Researcher: The target is the antibiotic biosynthesis monooxygenase from Labrenzia sp. OB1.

Target sequence: MPSSLFIFAEIKPKPEHFKDAQKAIIGILDQTRAESGCRSFKLFEAPDQDTLYLFEEWQDQDALDQHHAQPYTSAVFKAYEGWLAQPPHILPLHGVK

Starting binder sequence: MKIKFKTEEELFKFIFKVYEEYKKGNYKEAAKFVSLGHLYFLINLSNELKQKGIENYEELKKFVKERIKRNPAFKKIMKEFLVKQ

Co-folded model of the target and the binder:
């Protein structure tokens, strides 16, 4: 198979907005996972509930662009502008095998 | 503070600058100038450019123009960087 696009994101919300940030992504899990180009979309939290981790796998760049263009995706990004303590750490990755 | 560009050429030059910094591992500088969604988009575009072996501005411009032509979602996102006409 041609390479999937993998993305790992570390998200550090302001403490008072951690649950807001978490809820916003939970609210798009089903829609995102239903996109034909989405191979995986998983949300994790650090045990101390100070950091969210998002692991994404997309069929290709076109699939990711389509996800980015969705209204529900844009709404999360817009909401996050006020909720994050710092810019997220976004790592595009490739599979090794 | 979110920068918008008056022309496609200005946007392509900015994308090239982001790509050059990305290759050095220094893409957080772009975070100061763009929305969170646009930052996410630019980082992923830079990764694709690197995988395609893009080495200079003219190659980048050709690649991005072709992508705009064939991919409506990509075109829509690119238009968000431009001031309204």
């Amino acid at each position: 198979m041609p390479s999937s696009l993998f993305i790992f994101a570390e998200i550090k919300p302001k403490p008072e907005h951690f649950k807001d940030a978490q809820k916003a992504i939970i609210g798009i899990l089903d829609q995102t996972r239903a996109e034909s180009g989405c191979r995986s979309f998983k949300l994790f939290e650090a045990p101390d509930q100070d950091t969210l981790y998002l692991f994404e796998e997309w069929q290709d760049q076109d699939a990711l662009d389509q996800h980015h263009a969705q209204p529900y995706t844009s709404a999360v990004f817009k909401a996050y502008e006020g909720w994050l303590a710092q810019p997220p750490h976004i790592l595009p990755l490739h599979g090794v095998k | 503070m979110k920068i918008k560009f008056k022309t496609e050429e200005e946007l392509f030059k900015f994308i090239f600058k982001v790509y050059e910094e990305y290759k050095k591992g220094n893409y957080k500088e772009a975070a100061k100038f763009v929305s969170l969604g646009h930052l996410y988009f630019l980082i992923n575009l830079s990764n694709e450019l690197k995988q395609k072996g893009i080495e200079n501005y003219e190659e980048l411009k050709k690649f991005v123009k072709e992508r705009i032509k064939r991919n409506p979602a990509f075109k829509k996102i690119m238009k968000e960087f431009l001031v309204k006409q």

Modeller: All structures and outcomes here are computed predictions rather than measurements.

Researcher: The first round substitutes L to I at position 36, in the binder's third helix. The leucine rests against target F77, Y80 and P88, and its backbone hydrogen-bonds to E81. What happens?

Modeller: Predicted binding is stronger, and this becomes the baseline. Isoleucine keeps those contacts and also packs against target E81 and L84. Branching nearer the backbone probably fits this largely hydrophobic patch better.

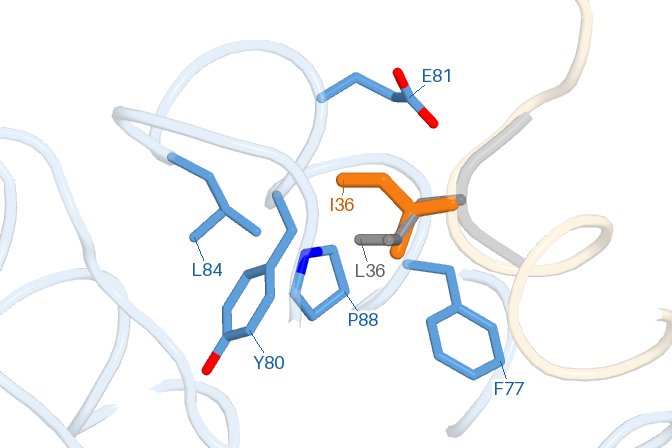
L to I at binder position 36, with the old side chain gray, the new one orange, and target F77, Y80, E81, L84 and P88 blue. Here and below, any dashes link polar atoms that lie close in one sampled model; the discussion ignores those that don't recur across predictions.

Researcher: Next door is G to Y at position 37, where glycine only grazes target F77.

Modeller: Predicted binding is about the same, so glycine stays. Tyrosine lies against target H68, S74 and F77 and hydrogen-bonds with H68, but the added contact brings no clear benefit.

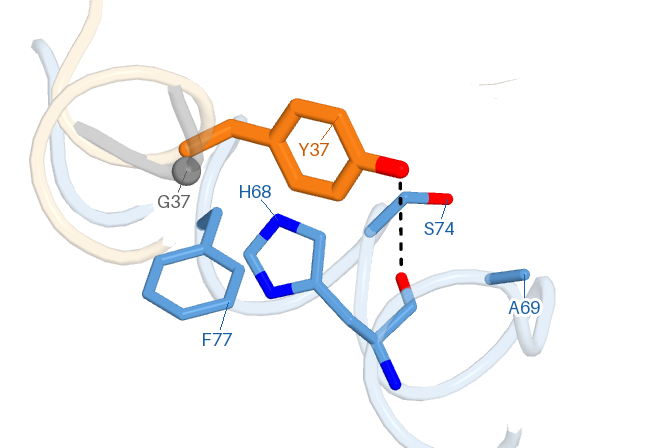
G to Y at binder position 37, with target H68, A69, S74 and F77.

Researcher: What about K to E at position 28, Y to W at 40 and E to D at 48? K28 has no lasting target contact. Y40 touches target I7, L64, H68, F77 and I90 and hydrogen-bonds to E56, while E48 meets Q61.

Modeller: The modelled interface improves, and all three enter the baseline. W40 gives up the hydrogen bond but reaches target A9, L54 and P88, still touching H68, F77 and I90. Binder E28 stays clear of the target, and D48 keeps Q61. The larger ring may fill a hydrophobic pocket better, though this round cannot separate the substitutions.

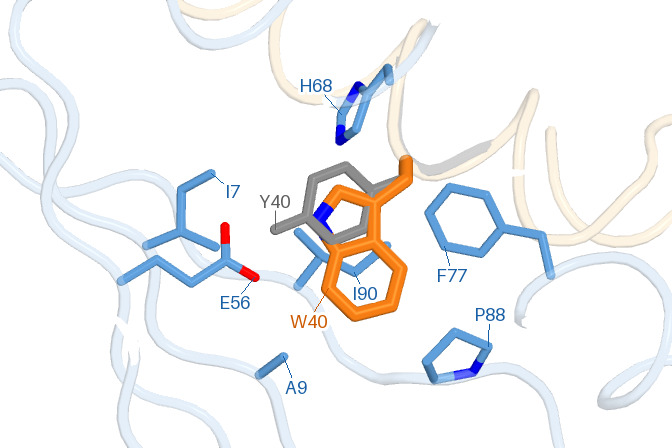
Y to W at binder position 40, with target I7, A9, E56, H68, F77, P88 and I90.

Researcher: Further along that helix comes N to R at position 47. The asparagine sits against target P92.

Modeller: This variant is predicted to bind more weakly, so N47 remains. Arginine extends to target L5 and H94 and hydrogen-bonds to the F6 backbone, while binder L39 loses target P88. A long side chain here may disturb the packing elsewhere.

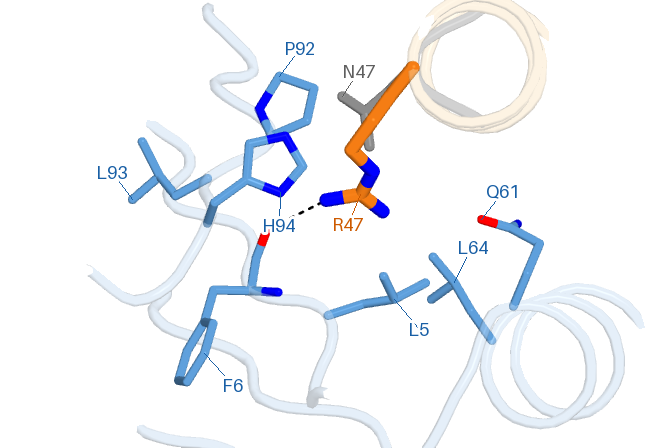
N to R at binder position 47, with target L5, F6, P92 and H94.

Researcher: How do S to K at position 35 and I to M at 43 fare? S35, in a loop, brushes target E81, and I43 packs against target I90 and P92.

Modeller: The pair is predicted to diminish binding and is dropped. Lysine settles against target E81, while methionine keeps I90 but loses P92. That loss could matter, although either substitution may be responsible.

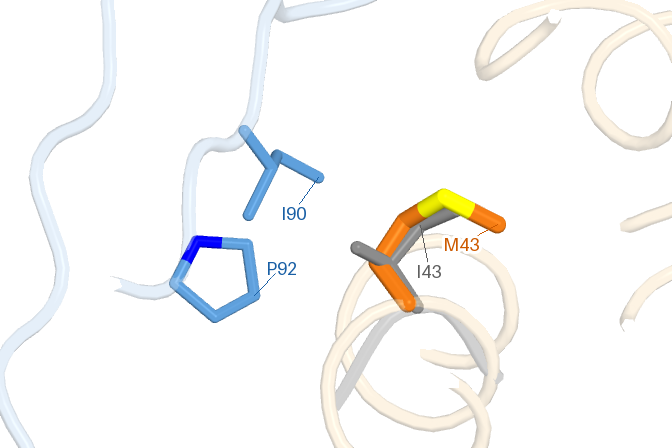
I to M at binder position 43, with target I90 and P92.

Researcher: Now take L to I at position 39, W to Y at 40 and Q to L at 51. L39 contacts target P88 and I90, W40 occupies its pocket, and Q51 hydrogen-bonds to target H94.

Modeller: The modelled interface deteriorates, and none is kept. I39 only skims target I90, Y40 loses L54 and P88, and L51 touches H94 without the hydrogen bond. Each gives something up, so the cause is unresolved.

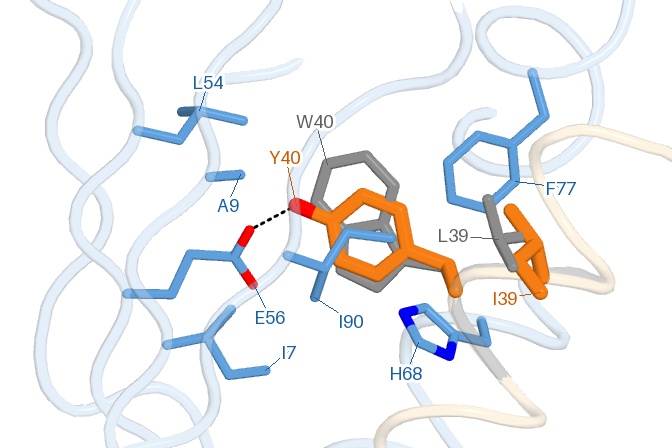
W to Y at binder position 40 and L to I at 39, with target A9, L54, H68, F77 and I90.

Researcher: In the fifth helix there is K to M at position 76. The lysine has only slight contact with target A69.

Modeller: Predicted binding hardly changes, and K76 stays. Methionine does pack against target A69, but such a small patch probably offers little to bury.

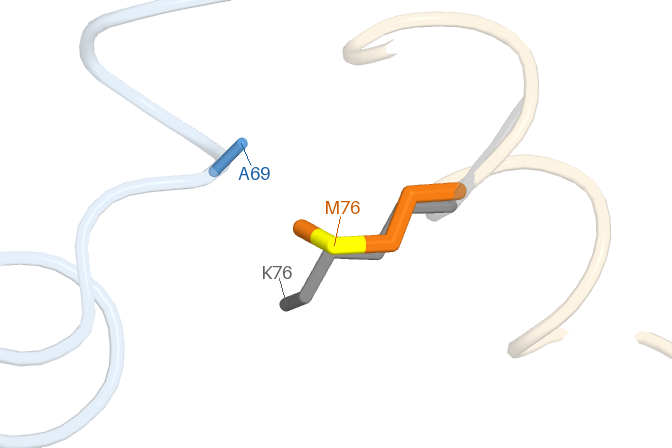
K to M at binder position 76, with target A69.

Researcher: And Y to D at position 27, in the second helix? In this baseline the tyrosine just brushes target H89, I90 and L91.

Modeller: The prediction is essentially unchanged, as is the baseline. Aspartate still grazes target H89 and I90, which suggests the ring contributes little.

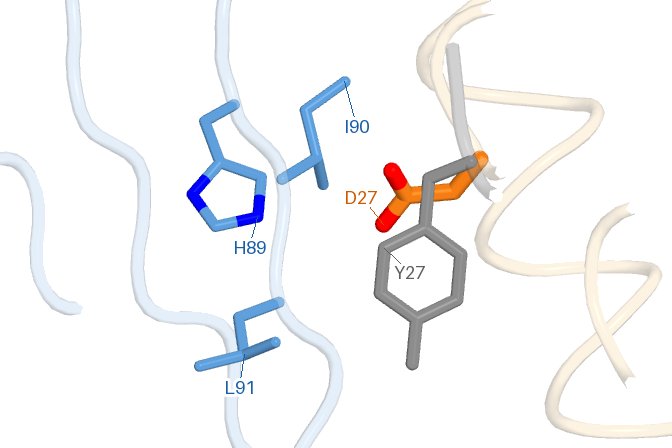
Y to D at binder position 27, with target H89, I90 and L91.

Researcher: What does I to V at position 43 do, where isoleucine covers target I90 and P92?

Modeller: Predicted binding holds about level, and I43 is retained. Valine reaches both residues, though binder L39 loses target P88. A smaller branched side chain seems sufficient.

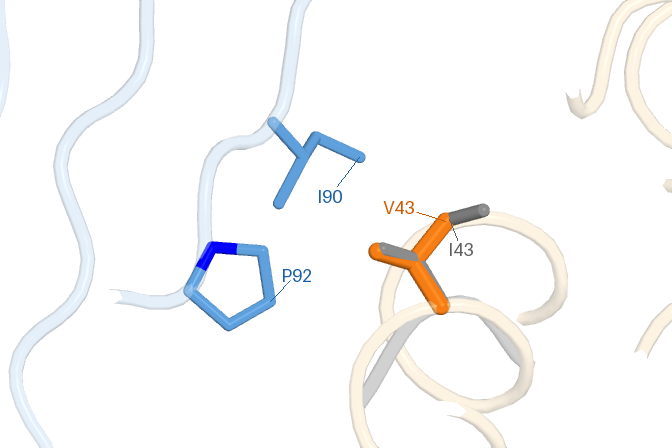
I to V at binder position 43, with target I90 and P92.

Researcher: The fourth helix gets R to F at position 67. The arginine forms a salt bridge with target D65.

Modeller: Predicted binding is much weaker, so arginine stays. Phenylalanine leans on target Q61 but cannot pair with D65. Binder R70 also loses its salt bridge to target D62, and binder L39 and I77 lose packing. This acidic stretch of the target appears to need a positive partner.

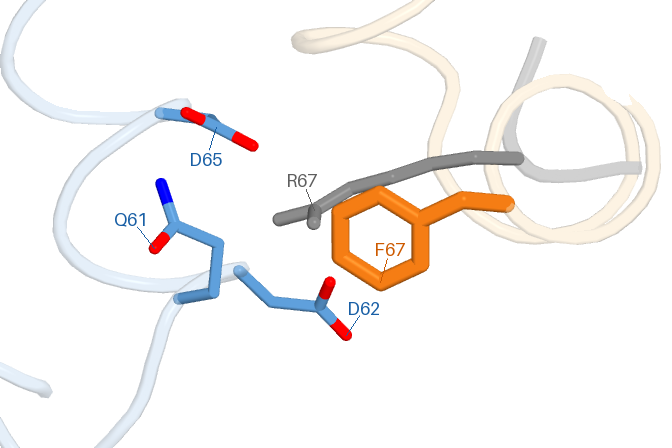
R to F at binder position 67, with target Q61, D62 and D65.

Researcher: What about N to M at position 47, replacing the asparagine beside target P92?

Modeller: It is predicted to diminish binding and is set aside. Methionine keeps target P92 and adds L5, but binder L39 slips off target P88, as it does with arginine here. Since charged and nonpolar replacements both fall short, length may be the difficulty.

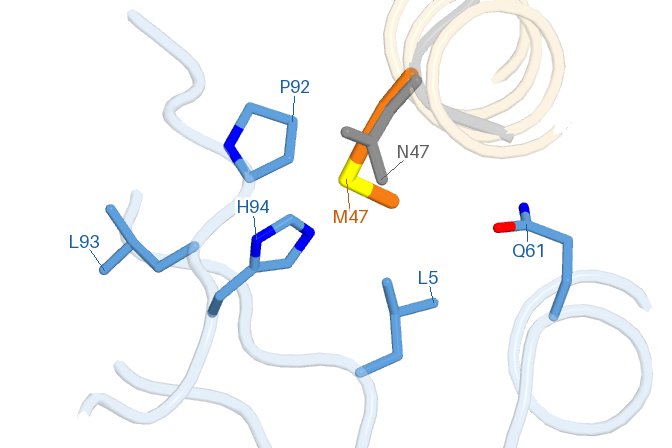
N to M at binder position 47, with target L5, P92 and H94.

Researcher: Another round combines W to S at position 40, I to W at 43 and R to Y at 67. The old residues fill the pocket, cover target I90 and P92, and pair with target D65, respectively.

Modeller: The modelled interface deteriorates sharply, and the baseline stands. No reliable bound arrangement emerges, so new contacts cannot be described. An emptied pocket, added bulk and a lost charge could all contribute.

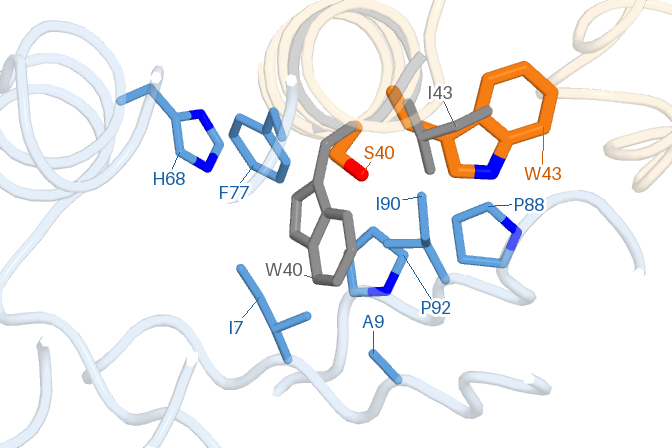
W to S at binder position 40 and I to W at 43, overlaid on the earlier design's pose, with target I7, A9, H68, F77, P88, I90 and P92.

Researcher: And W to M at position 40 alone? Tryptophan touches target A9, L54, H68, F77, P88 and I90.

Modeller: The design is predicted to bind more weakly, so W40 remains. Methionine reaches only target F77 and I90, and binder I36 and L39 lose contacts too. Being hydrophobic seems insufficient without the breadth of the ring.

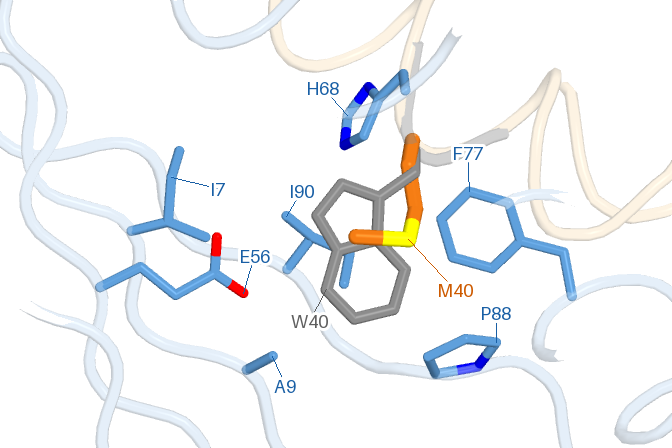
W to M at binder position 40, with target A9, H68, F77, P88 and I90.

Researcher: One turn along is N to S at position 44. The asparagine lies against target L64.

Modeller: This substitution is predicted to boost binding and joins the baseline. Serine hydrogen-bonds to target Q61, although binder F74 loses target D65. A small hydroxyl paired with glutamine plausibly fits better than an amide pressed against leucine.

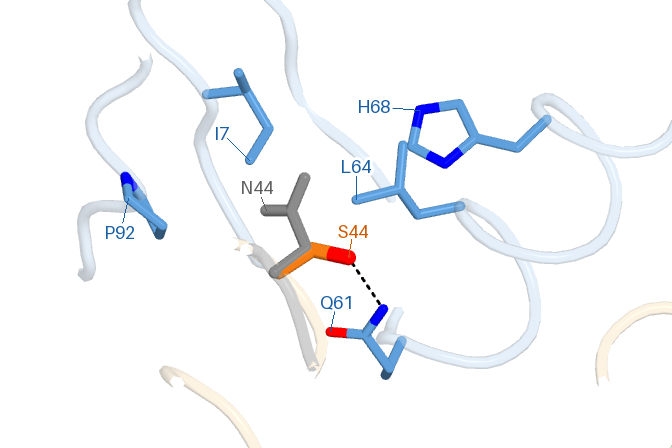
N to S at binder position 44, with target Q61 and L64.

Researcher: Next are Y to F at position 27, S to K at 35 and L to I at 39. Y27 now rests on target L91, S35 grazes E81, and L39 meets P88 and I90.

Modeller: Predicted binding is weaker, and all are discarded. F27 has no persistent target contact, K35 touches target E81, and I39 adds P87. Meanwhile binder I36 loses target F77 and its backbone hydrogen bond to E81. Changing both its surroundings at 35 and 39 may unsettle it, but no substitution is isolated.

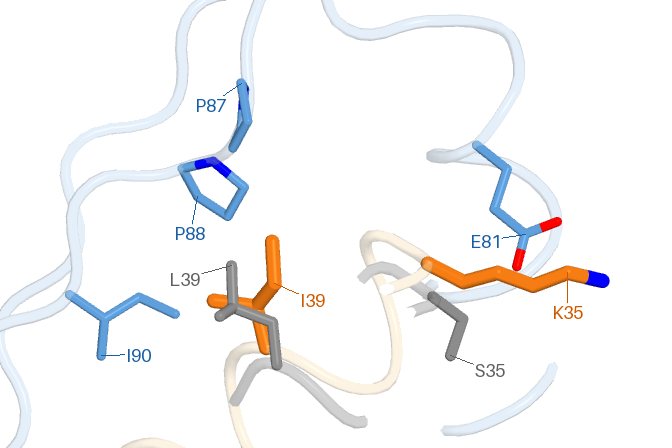
L to I at binder position 39 and S to K at 35, with target E81, P87, P88 and I90.

Researcher: How about W to Y at position 40, S to N at 44 and Q to V at 51? W40 spans the pocket, now including target I7, S44 bonds to target Q61, and Q51 touches target H94.

Modeller: This combination is predicted to bind more weakly and is not adopted. Y40 retains only target H68, F77 and I90, N44 returns to L64, and V51 scarcely reaches H94. The result agrees with the earlier preference for serine, and the smaller ring may add to the cost.

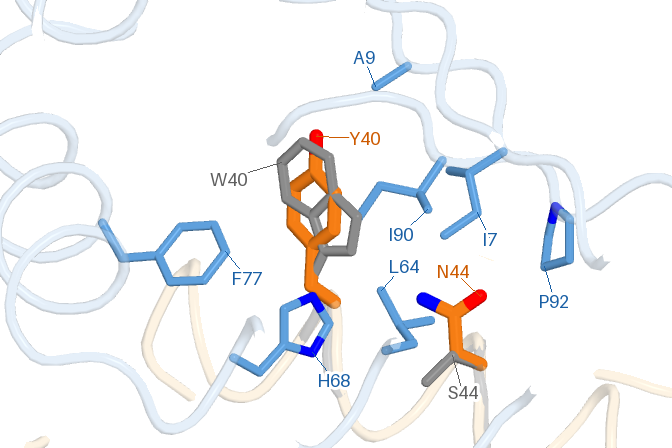
W to Y at binder position 40 and S to N at 44, with target I7, A9, L64, H68, F77 and I90.

Researcher: Consider I to L at position 36, S to N at 44 and N to H at 47. I36 sits in the patch around target F77 and E81, S44 bonds to Q61, and N47 touches P92 and now hydrogen-bonds to H94.

Modeller: Predicted binding is far weaker, leaving the baseline intact. L36 loses its packing against target E81, and N44 loses the Q61 bond. H47 keeps asparagine's contacts and adds target L93. Undoing two individually favorable substitutions probably explains much of the drop, so histidine's share is unknown.

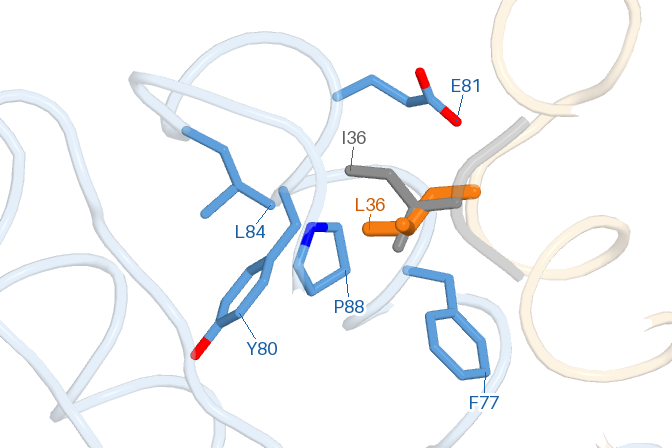
I to L at binder position 36, with target F77, Y80, E81, L84 and P88.

Researcher: What follows from Y to E at position 27 with L to Y at 39? Y27 contacts target L91, and L39 contacts target P88 and I90.

Modeller: The design is predicted to bind more tightly and becomes the baseline. E27 makes no regular target contact, and Y39 packs only against target I90. The contacts do not explain the gain, and neither substitution can be credited alone.

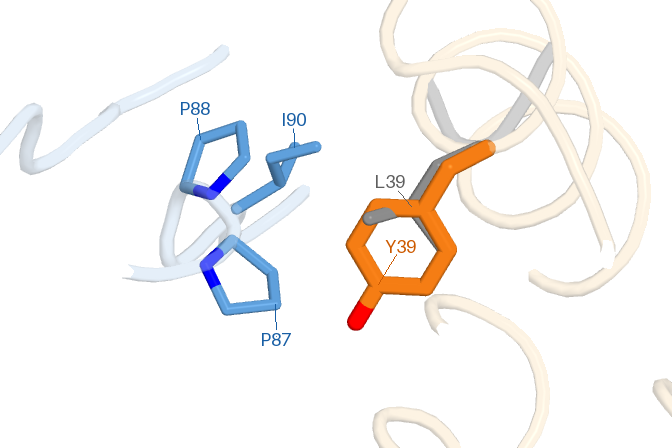
L to Y at binder position 39, with target P87, P88 and I90.

Researcher: Then there is G to Y at position 37 with Q to E at 51. Glycine is faintly in touch with target F77, and glutamine rests against target H94.

Modeller: The modelled interface deteriorates, so neither is kept. Y37 again meets target H68, S74 and F77, and E51 hydrogen-bonds to H94. However, binder W40 loses target L54 and H68 while gaining I11, and binder N47 loses its H94 bond. The newcomers may compete with existing contacts. Since Y37 alone is neutral on an earlier baseline, either E51 or the changed surroundings could be responsible.

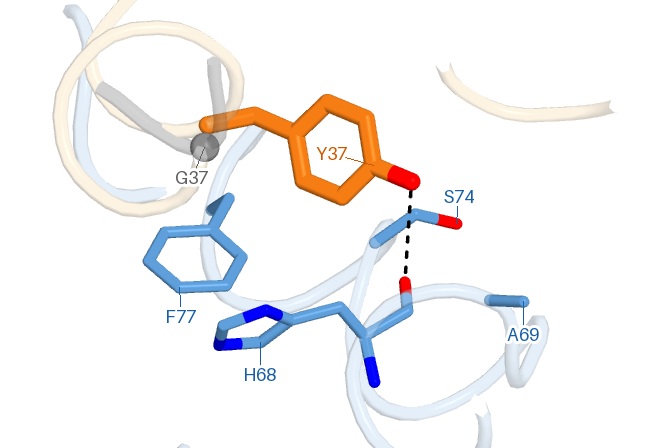
G to Y at binder position 37, with target H68, A69, S74 and F77.

Researcher: Which design is best overall, and what does this target want from a binder?

Modeller: The best carries E27, E28, I36, Y39, W40, S44 and D48. It is predicted to bind much more tightly than the starting design, with a confidently modelled interface.

Final binder sequence: MKIKFKTEEELFKFIFKVYEEYKKGNEEEAAKFVSIGHYWFLISLSNDLKQKGIENYEELKKFVKERIKRNPAFKKIMKEFLVKQ

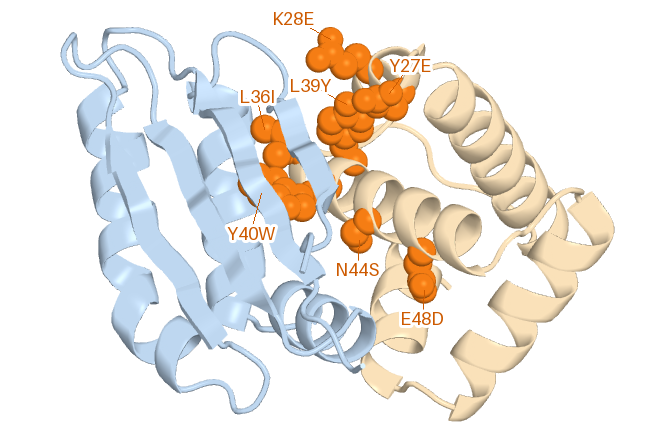
The whole final complex, with the target pale blue, the binder pale orange and the side chains that differ from the start as orange spheres.

The predictions favor a hydrophobic face on the binder's third helix. Tryptophan at 40 fills the pocket lined by target I7, A9, L54, H68, F77, P88 and I90. Isoleucine at 36 suits the patch around target F77, Y80 and L84, and isoleucine or valine at 43 covers target I90 and P92. Tyrosine at 39 is favored together with glutamate at 27.

Beside this core, the predictions favor polar partners: serine at 44 for target Q61, asparagine at 47 for P92 and H94, and arginine at 67 for D65. They argue against a smaller residue at 40, long side chains at 47 and an uncharged ring at 67. Extra contact alone, as at binder positions 37 and 76, brings no predicted gain.